How can a small helical protein grip a surface where greasy side chains, backbone groups and charges of both signs lie close together? That is the problem posed by this site on the chi subunit of DNA polymerase III, from Gammaproteobacteria.

The target sequence: MTRIDFYVLANNDPLARLQLVCKLAEKAIGQNQKVLIHSDSDEQLITLDQTLWDFRALSFIAHQLLPANHVFSTSDNDPVHLSTGAPAPDRTLLINLAEQVPPFFSRFERTLEVINEEPDVQSAGRLRYRFYQQRGYPLHHHKI

The starting binder, 70 residues long: MSPEELAKLAIELLRKQGMEVTPNIVSLVENNSKGAVEKAARKGKTISPGEDGQEAVELIAEALKELLAQ

The predicted pose of the binder on its target:
């Protein structure tokens, strides 16, 4: 049963939220996890694609921005994938930025939820929290 | 230089500096080496042998140490 971790930021800055996503992905890579960063927004993923290079001076996080209907091959072996679509089979950690709980969330060892004070993000985050809680998933909460 | 060549040299550097290089550390260095090549490619550049390659190897090893210190 996937472990759910909510990371809650005390600001409404969209860039600070994405910078936290990059830090969480980096920590996961340091633990040899394979990461999917999932969003509904191609624009948000394009921003993350650049932010992964810029959020820290010595950032060398190999990553791929992939189309939703991407056909996976052995060449798709970077530790981080960015996609609006489904995960490659080898992904072990999900970072969810989508409005809804993705249908594939339970395939992962861990699902990270990243919430800030933006009203729409908070509202959707509360509904996703209730979804996990009602189904008995292990929930952990981290104030940033 | 390829990610494989950079990783080999970075691992050699880390060993010379006294680090015990486990299979886990090899995997992390390989990831950083791929990242260094991808980052350079985004700028339309390759990492050439010589001074540029030596600098890249040093940065890859330093990035690995920062990752482990977290």
């Amino acid at each position: 049963m996937t472990r759910i971790d909510f990371y809650v930021l005390a600001n409404n800055d969209p860039l600070a939220r994405l910078q936290l996503v990059c830090k969480l992905a980096e920590k996961a890579i340091g633990q040899n996890q394979k990461v999917l960063i999932h969003s509904d927004s191609d624009e948000q993923l394009i921003t993350l694609d650049q932010t992964l290079w810029d959020f820290r001076a010595l950032s060398f996080i190999a990553h791929q921005l992939l189309p939703a209907n991407h056909v996976f091959s052995t060449s798709d072996n970077d530790p981080v994938h960015l996609s609006t679509g489904a995960p490659a089979p080898d992904r072990t950690l999900l970072i969810n930025l989508a409005e809804q709980v993705p249908p594939f969330f339970s395939r992962f060892e861990r699902t990270l939820e990243v919430i800030n004070e933006e009203p729409d993000v908070q509202s959707a985050g509360r509904l996703r929290y209730r979804f996990y809680q009602q189904r008995g998933y292990p929930l952990h909460h981290h104030k940033i | 230089m390829s990610p494989e060549e950079l990783a080999k040299l970075a691992i050699e550097l880390l060993r010379k500096q006294g680090m015990e290089v486990t299979p886990n550390i090899v995997s992390l260095v390989e990831n950083n080496s791929k990242g260094a090549v991808e980052k350079a490619a985004r700028k339309g550049k390759t990492i050439s042998p010589g001074e540029d390659g030596q600098e890249a190897v040093e940065l890859i090893a330093e990035a690995l140490k920062e990752l482990l210190a977290q």

The binder's second and third helices meet the target around W53, L58 and F60, with E26, K34, R56 and D78 nearby. All structures and binding changes here are computed, and none is measured. Each trial is compared with the parent sequence, meaning the best design so far.

Is A36→V worth making in the binder? Probably not; binding is predicted to fall sharply. A36, on the second helix, rests against the target's F60, and with valine the model finds no reliable bound arrangement. The branched side chain may simply need too much room.

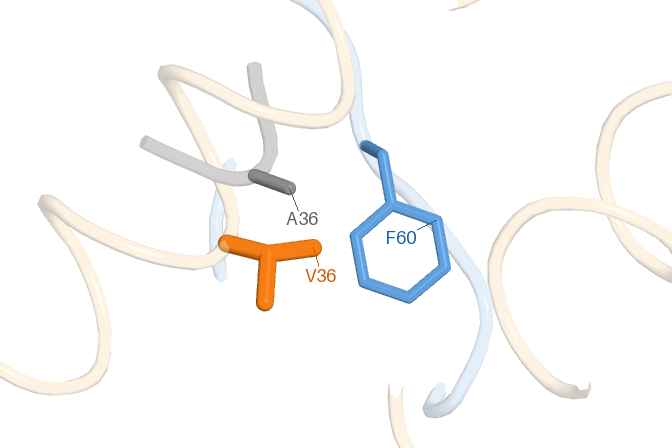
A36→V beside the target's F60, with the old side chain gray, the new one orange and target residues blue, as in all close-ups. Throughout, dashed lines are the polar contacts of just the one model drawn; the description keeps to bonds found in a majority of the models.

Is a binder with N32→D, K34→D and E38→Q predicted to bind worse than the parent sequence? Yes, far worse, and it cannot be placed with confidence. Binder K34 normally hydrogen-bonds to the target's N77 and pairs with D78, while binder N32 touches F60. Aspartates could repel D78 and suit the aromatic ring poorly, but no single replacement can be blamed.

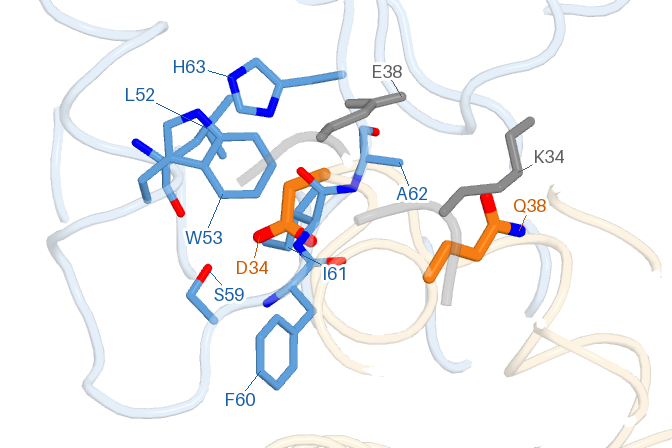
E38→Q and K34→D laid onto the parent's pose, with target L52, W53 and S59 through H63.

What is the binding outcome of N32→I? A predicted improvement. Both side chains lie against the target's F60, but isoleucine offers hydrocarbon in place of a polar amide, probably a better match for the ring. I32 joins the parent sequence.

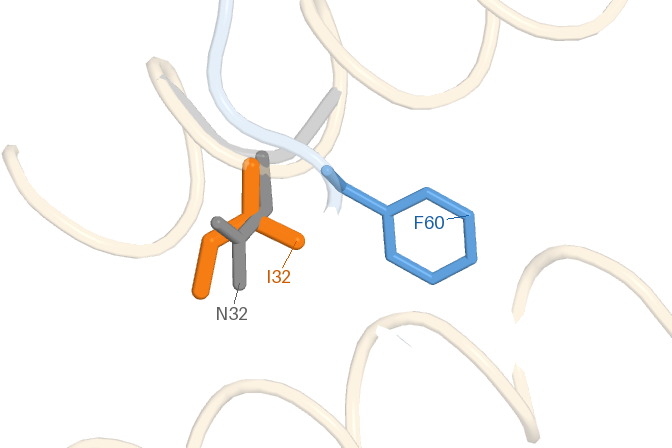
N32→I beside the target's F60.

Would S27→E leave the binder binding any differently from the parent sequence? Yes, more strongly, the model predicts. This second-helix position trades a hydrogen bond to the target's N32 for a salt bridge with the target's K34. Nearby packing also shifts, but the new charge pair is a plausible source of the gain. E27 is kept.

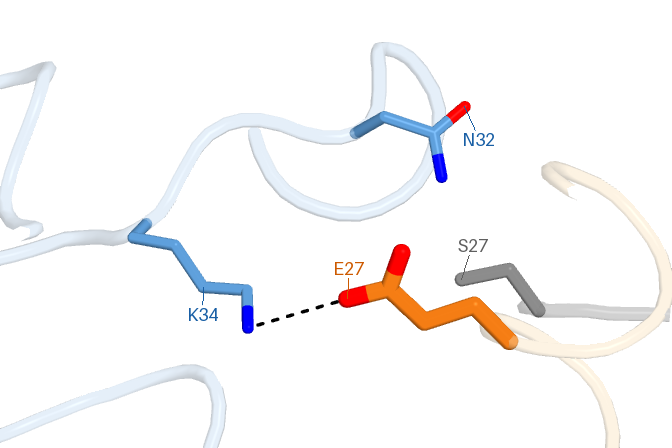
S27→E with the target's N32 and K34.

Are E27→D, N31→H and A36→T worth making together? Probably not; a large loss of binding is expected. The shorter aspartate loses the bridge to the target's K34, and threonine only grazes F60, while histidine still meets P79. Their effects cannot be separated, though threonine is branched like the valine tried at 36.

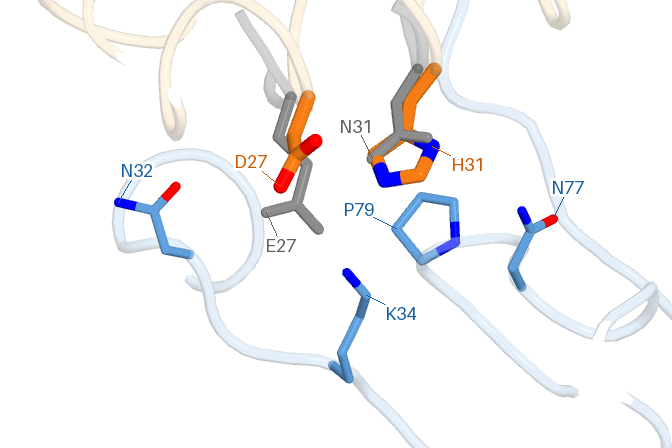
N31→H and E27→D with the target's N32, K34, N77 and P79.

Is the variant with G35→A, E38→R and L67→R worse at binding than the parent sequence? No, it is predicted to be better. A35 settles against the target's W53, F60, I61 and A62, where glycine made little contact. R38 turns a like-charge encounter with D78 into a salt bridge. On the third helix, R67 pairs with E26, lies along I29 and G30, and hydrogen-bonds to the backbone of S59 and F60. This trial cannot divide the credit, and all three are carried forward.

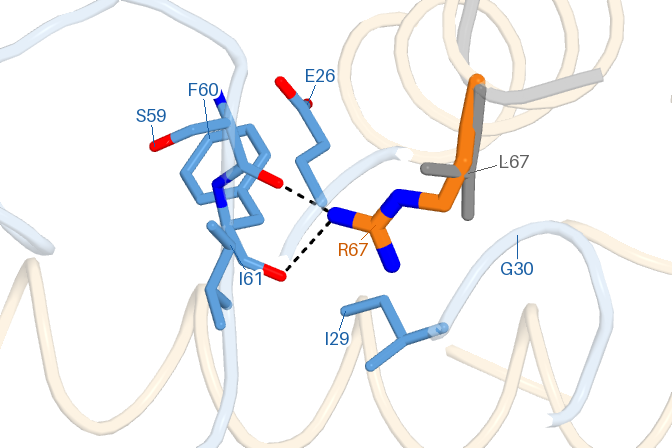
L67→R with the target's E26, I29, G30, S59, F60 and I61.

What does R38→H do to binding? It brings a predicted reduction. Histidine still leans on the target's W53 but loses the bridge to D78, presumably because it is shorter and mostly uncharged. Binder K34 also loses its hydrogen bond to N77. R38 stays.

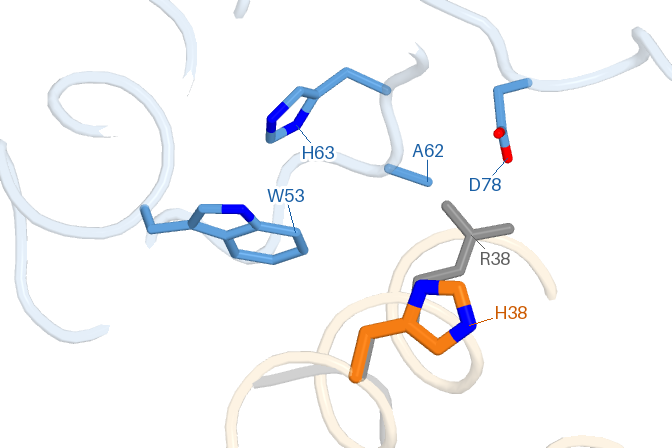
R38→H with the target's W53, A62, H63 and D78.

Would L59→I make the binder bind any differently? No, essentially no change is predicted. This third-helix side chain switches from the target's L58 to F60, apparently exchanging one hydrophobic contact for another of similar value. The parent sequence keeps leucine.

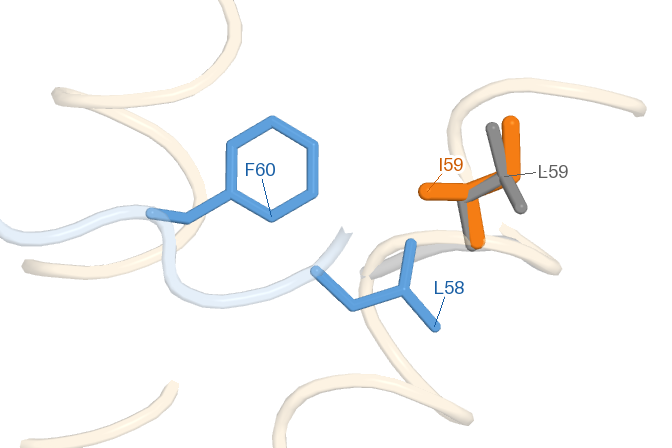
L59→I with the target's L58 and F60.

Is A35→S worth it? Not for binding; no change is expected. Serine gives up contact with the target's W53, keeps F60, I61 and A62, and adds a hydrogen bond to the I61 backbone. The loss and gain may cancel, or both may matter little. Alanine remains.

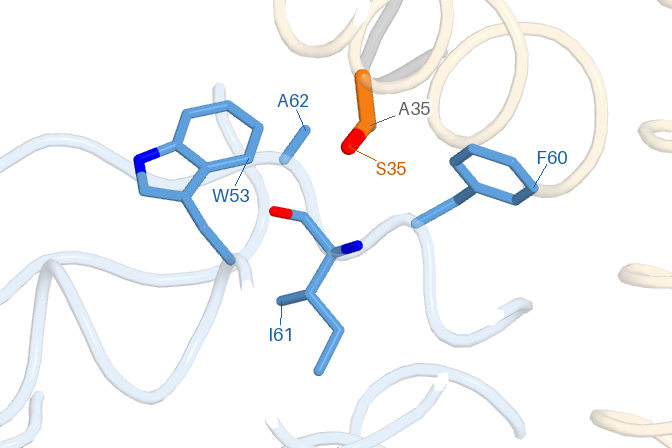
A35→S with the target's W53, F60, I61 and A62.

Is the A35→G variant a worse binder than the parent sequence? No, it is predicted to be equivalent. Glycine hardly reaches the target residues that alanine touches, and binder R67 loses its bonds to E26 and the F60 backbone, so the contacts do not explain the tie. A35 stays, but the earlier joint gain probably owes more to one or both arginines.

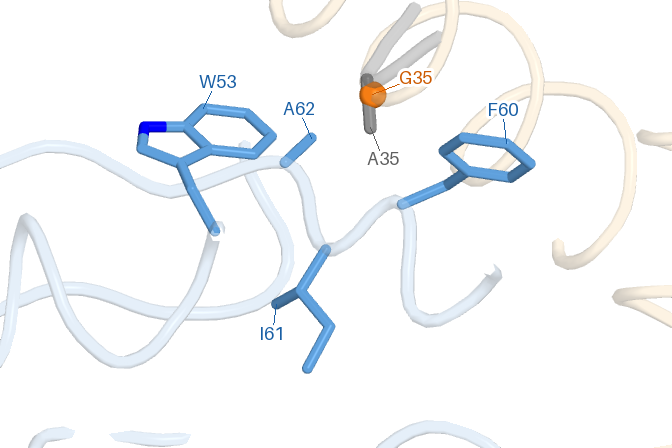
A35→G with the target's W53, F60, I61 and A62.

What is the outcome of A63→K? A predicted reduction in binding. Binder A63 sits against the target's L58 and F60. Lysine keeps those contacts and bonds to E26 and the L58 backbone, but brings its positive charge near R56, while binder L59 and E62 come off L58. Repulsion or crowding may outweigh the new bonds.

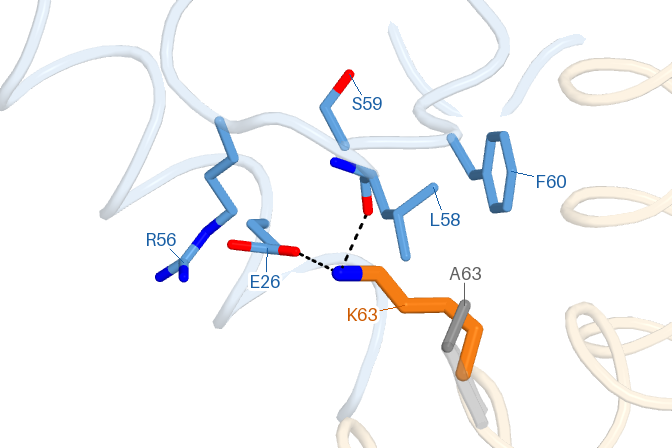
A63→K with the target's E26, R56, L58, S59 and F60.

Would A35→R, K39→Q and E62→L together change how the binder binds? Yes, it is predicted to bind far more weakly, with no dependable placement on the target. Arginine may not fit the small space at 35. Glutamine may also fail to replace K39, which lies against the target's W53 and F60 and hydrogen-bonds to the backbone of W53 and A57. E62's contact with L58 is at stake too, so the cause remains open.

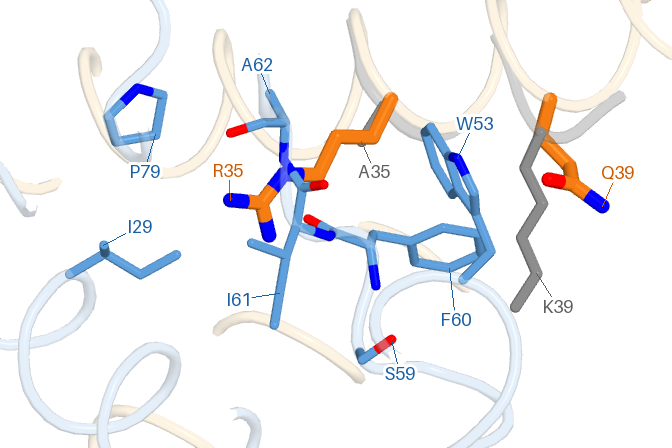
K39→Q and A35→R laid onto the parent's pose, with target I29, W53, S59 through A62, and P79.

Is R38→Y worthwhile? Probably not; binding is predicted to drop. Like histidine, tyrosine keeps the target's W53 but forms no salt bridge with D78. The two results suggest that an aromatic ring cannot substitute for arginine's charge and reach.

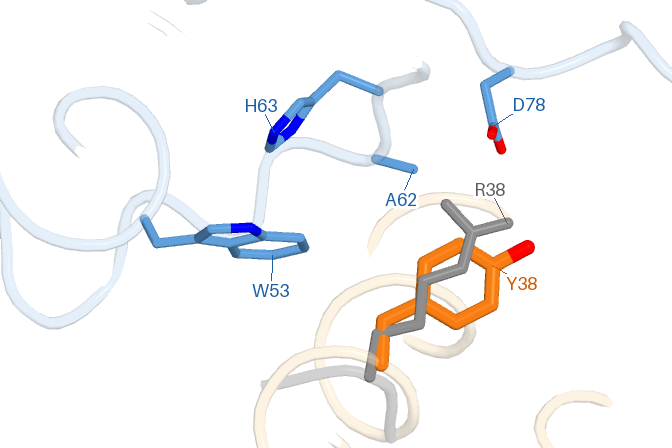
R38→Y with the target's W53, A62, H63 and D78.

Does combining R42→Q, E62→R and A63→Q give a worse binder than the parent sequence? Yes, much worse, by prediction. Q42 still meets the target's W53, and Q63 hydrogen-bonds to E26 and R56, but R62 only brushes L58 and binder L59 leaves it. As with lysine at 63, new polar bonds accompany poorer packing on L58, though any of the three replacements could be responsible.

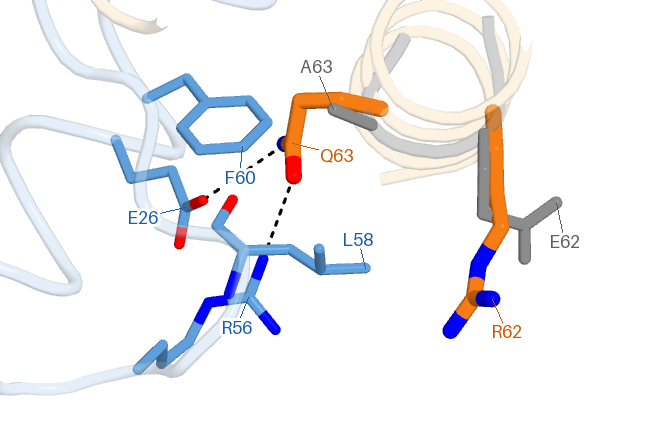
A63→Q and E62→R with the target's E26, R56, L58 and F60.

What happens to binding with N31→E? A large reduction is predicted. Glutamate touches the target's P79 just as asparagine does, but binder E27 loses its bridge to the target's K34, and binder N24 loses the target's N32. New backbone hydrogen bonds from binder R38 and K39 do not compensate. An added negative charge near this acidic target loop may unsettle the helix.

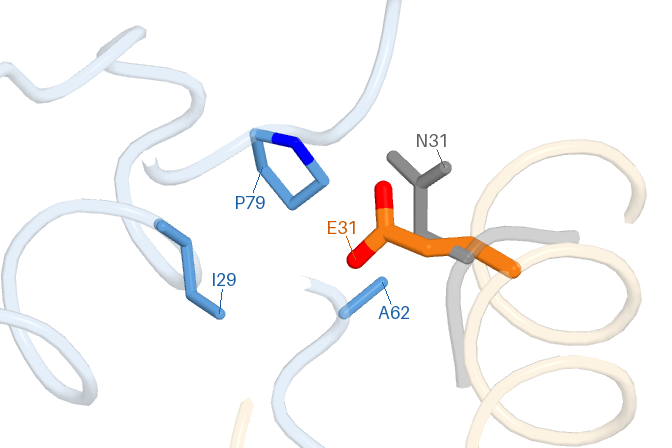
N31→E with the target's I29, A62 and P79.

Would E27→K, L28→V and R67→L leave binding any different? Yes, it is expected to be weaker. K27 touches the target's N32 but cannot pair with the target's K34. L67 retains packing on E26 and G30 without arginine's salt bridge and backbone bonds, while V28 keeps leucine's partners. The lost polar contacts are likely causes, although none is tested alone.

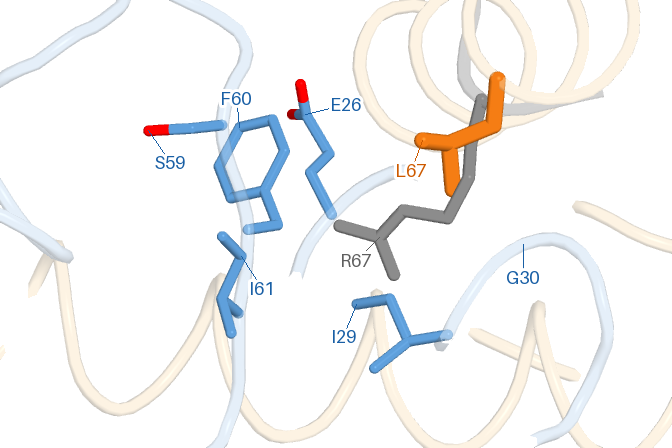
R67→L with the target's E26, I29, G30, S59, F60 and I61.

The best design overall carries S27→E, N32→I, G35→A, E38→R and L67→R. It has a confidently modelled interface and is predicted to bind far better than the start.

Its sequence: MSPEELAKLAIELLRKQGMEVTPNIVELVENISKAAVRKAARKGKTISPGEDGQEAVELIAEALKERLAQ

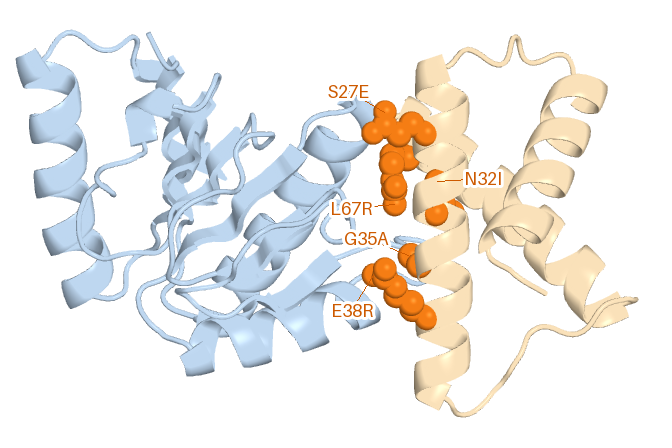
The final complex, with the target pale blue, the binder pale orange and side chains that differ from the start as orange spheres.

What, then, does this target want? The predictions favor close packing around its F60, with hydrophobic isoleucine at binder position 32 and small alanines at 36 and 63. Alanine, serine and glycine serve equally at 35, as do leucine and isoleucine at 59. Around that core they favor long side chains of complementary charge: binder E27 for the target's K34, R38 for D78 and probably R67 for E26. Binder K34, K39 and E66 also make salt bridges or hydrogen bonds, although their individual value is untested.

The predictions disfavor branching at binder position 36, lysine at 63, glutamate at 31, aromatic rings at 38 and possibly bulk at 35. An extra polar bond seems a poor bargain here when it disturbs the packing or charge pairs already in place.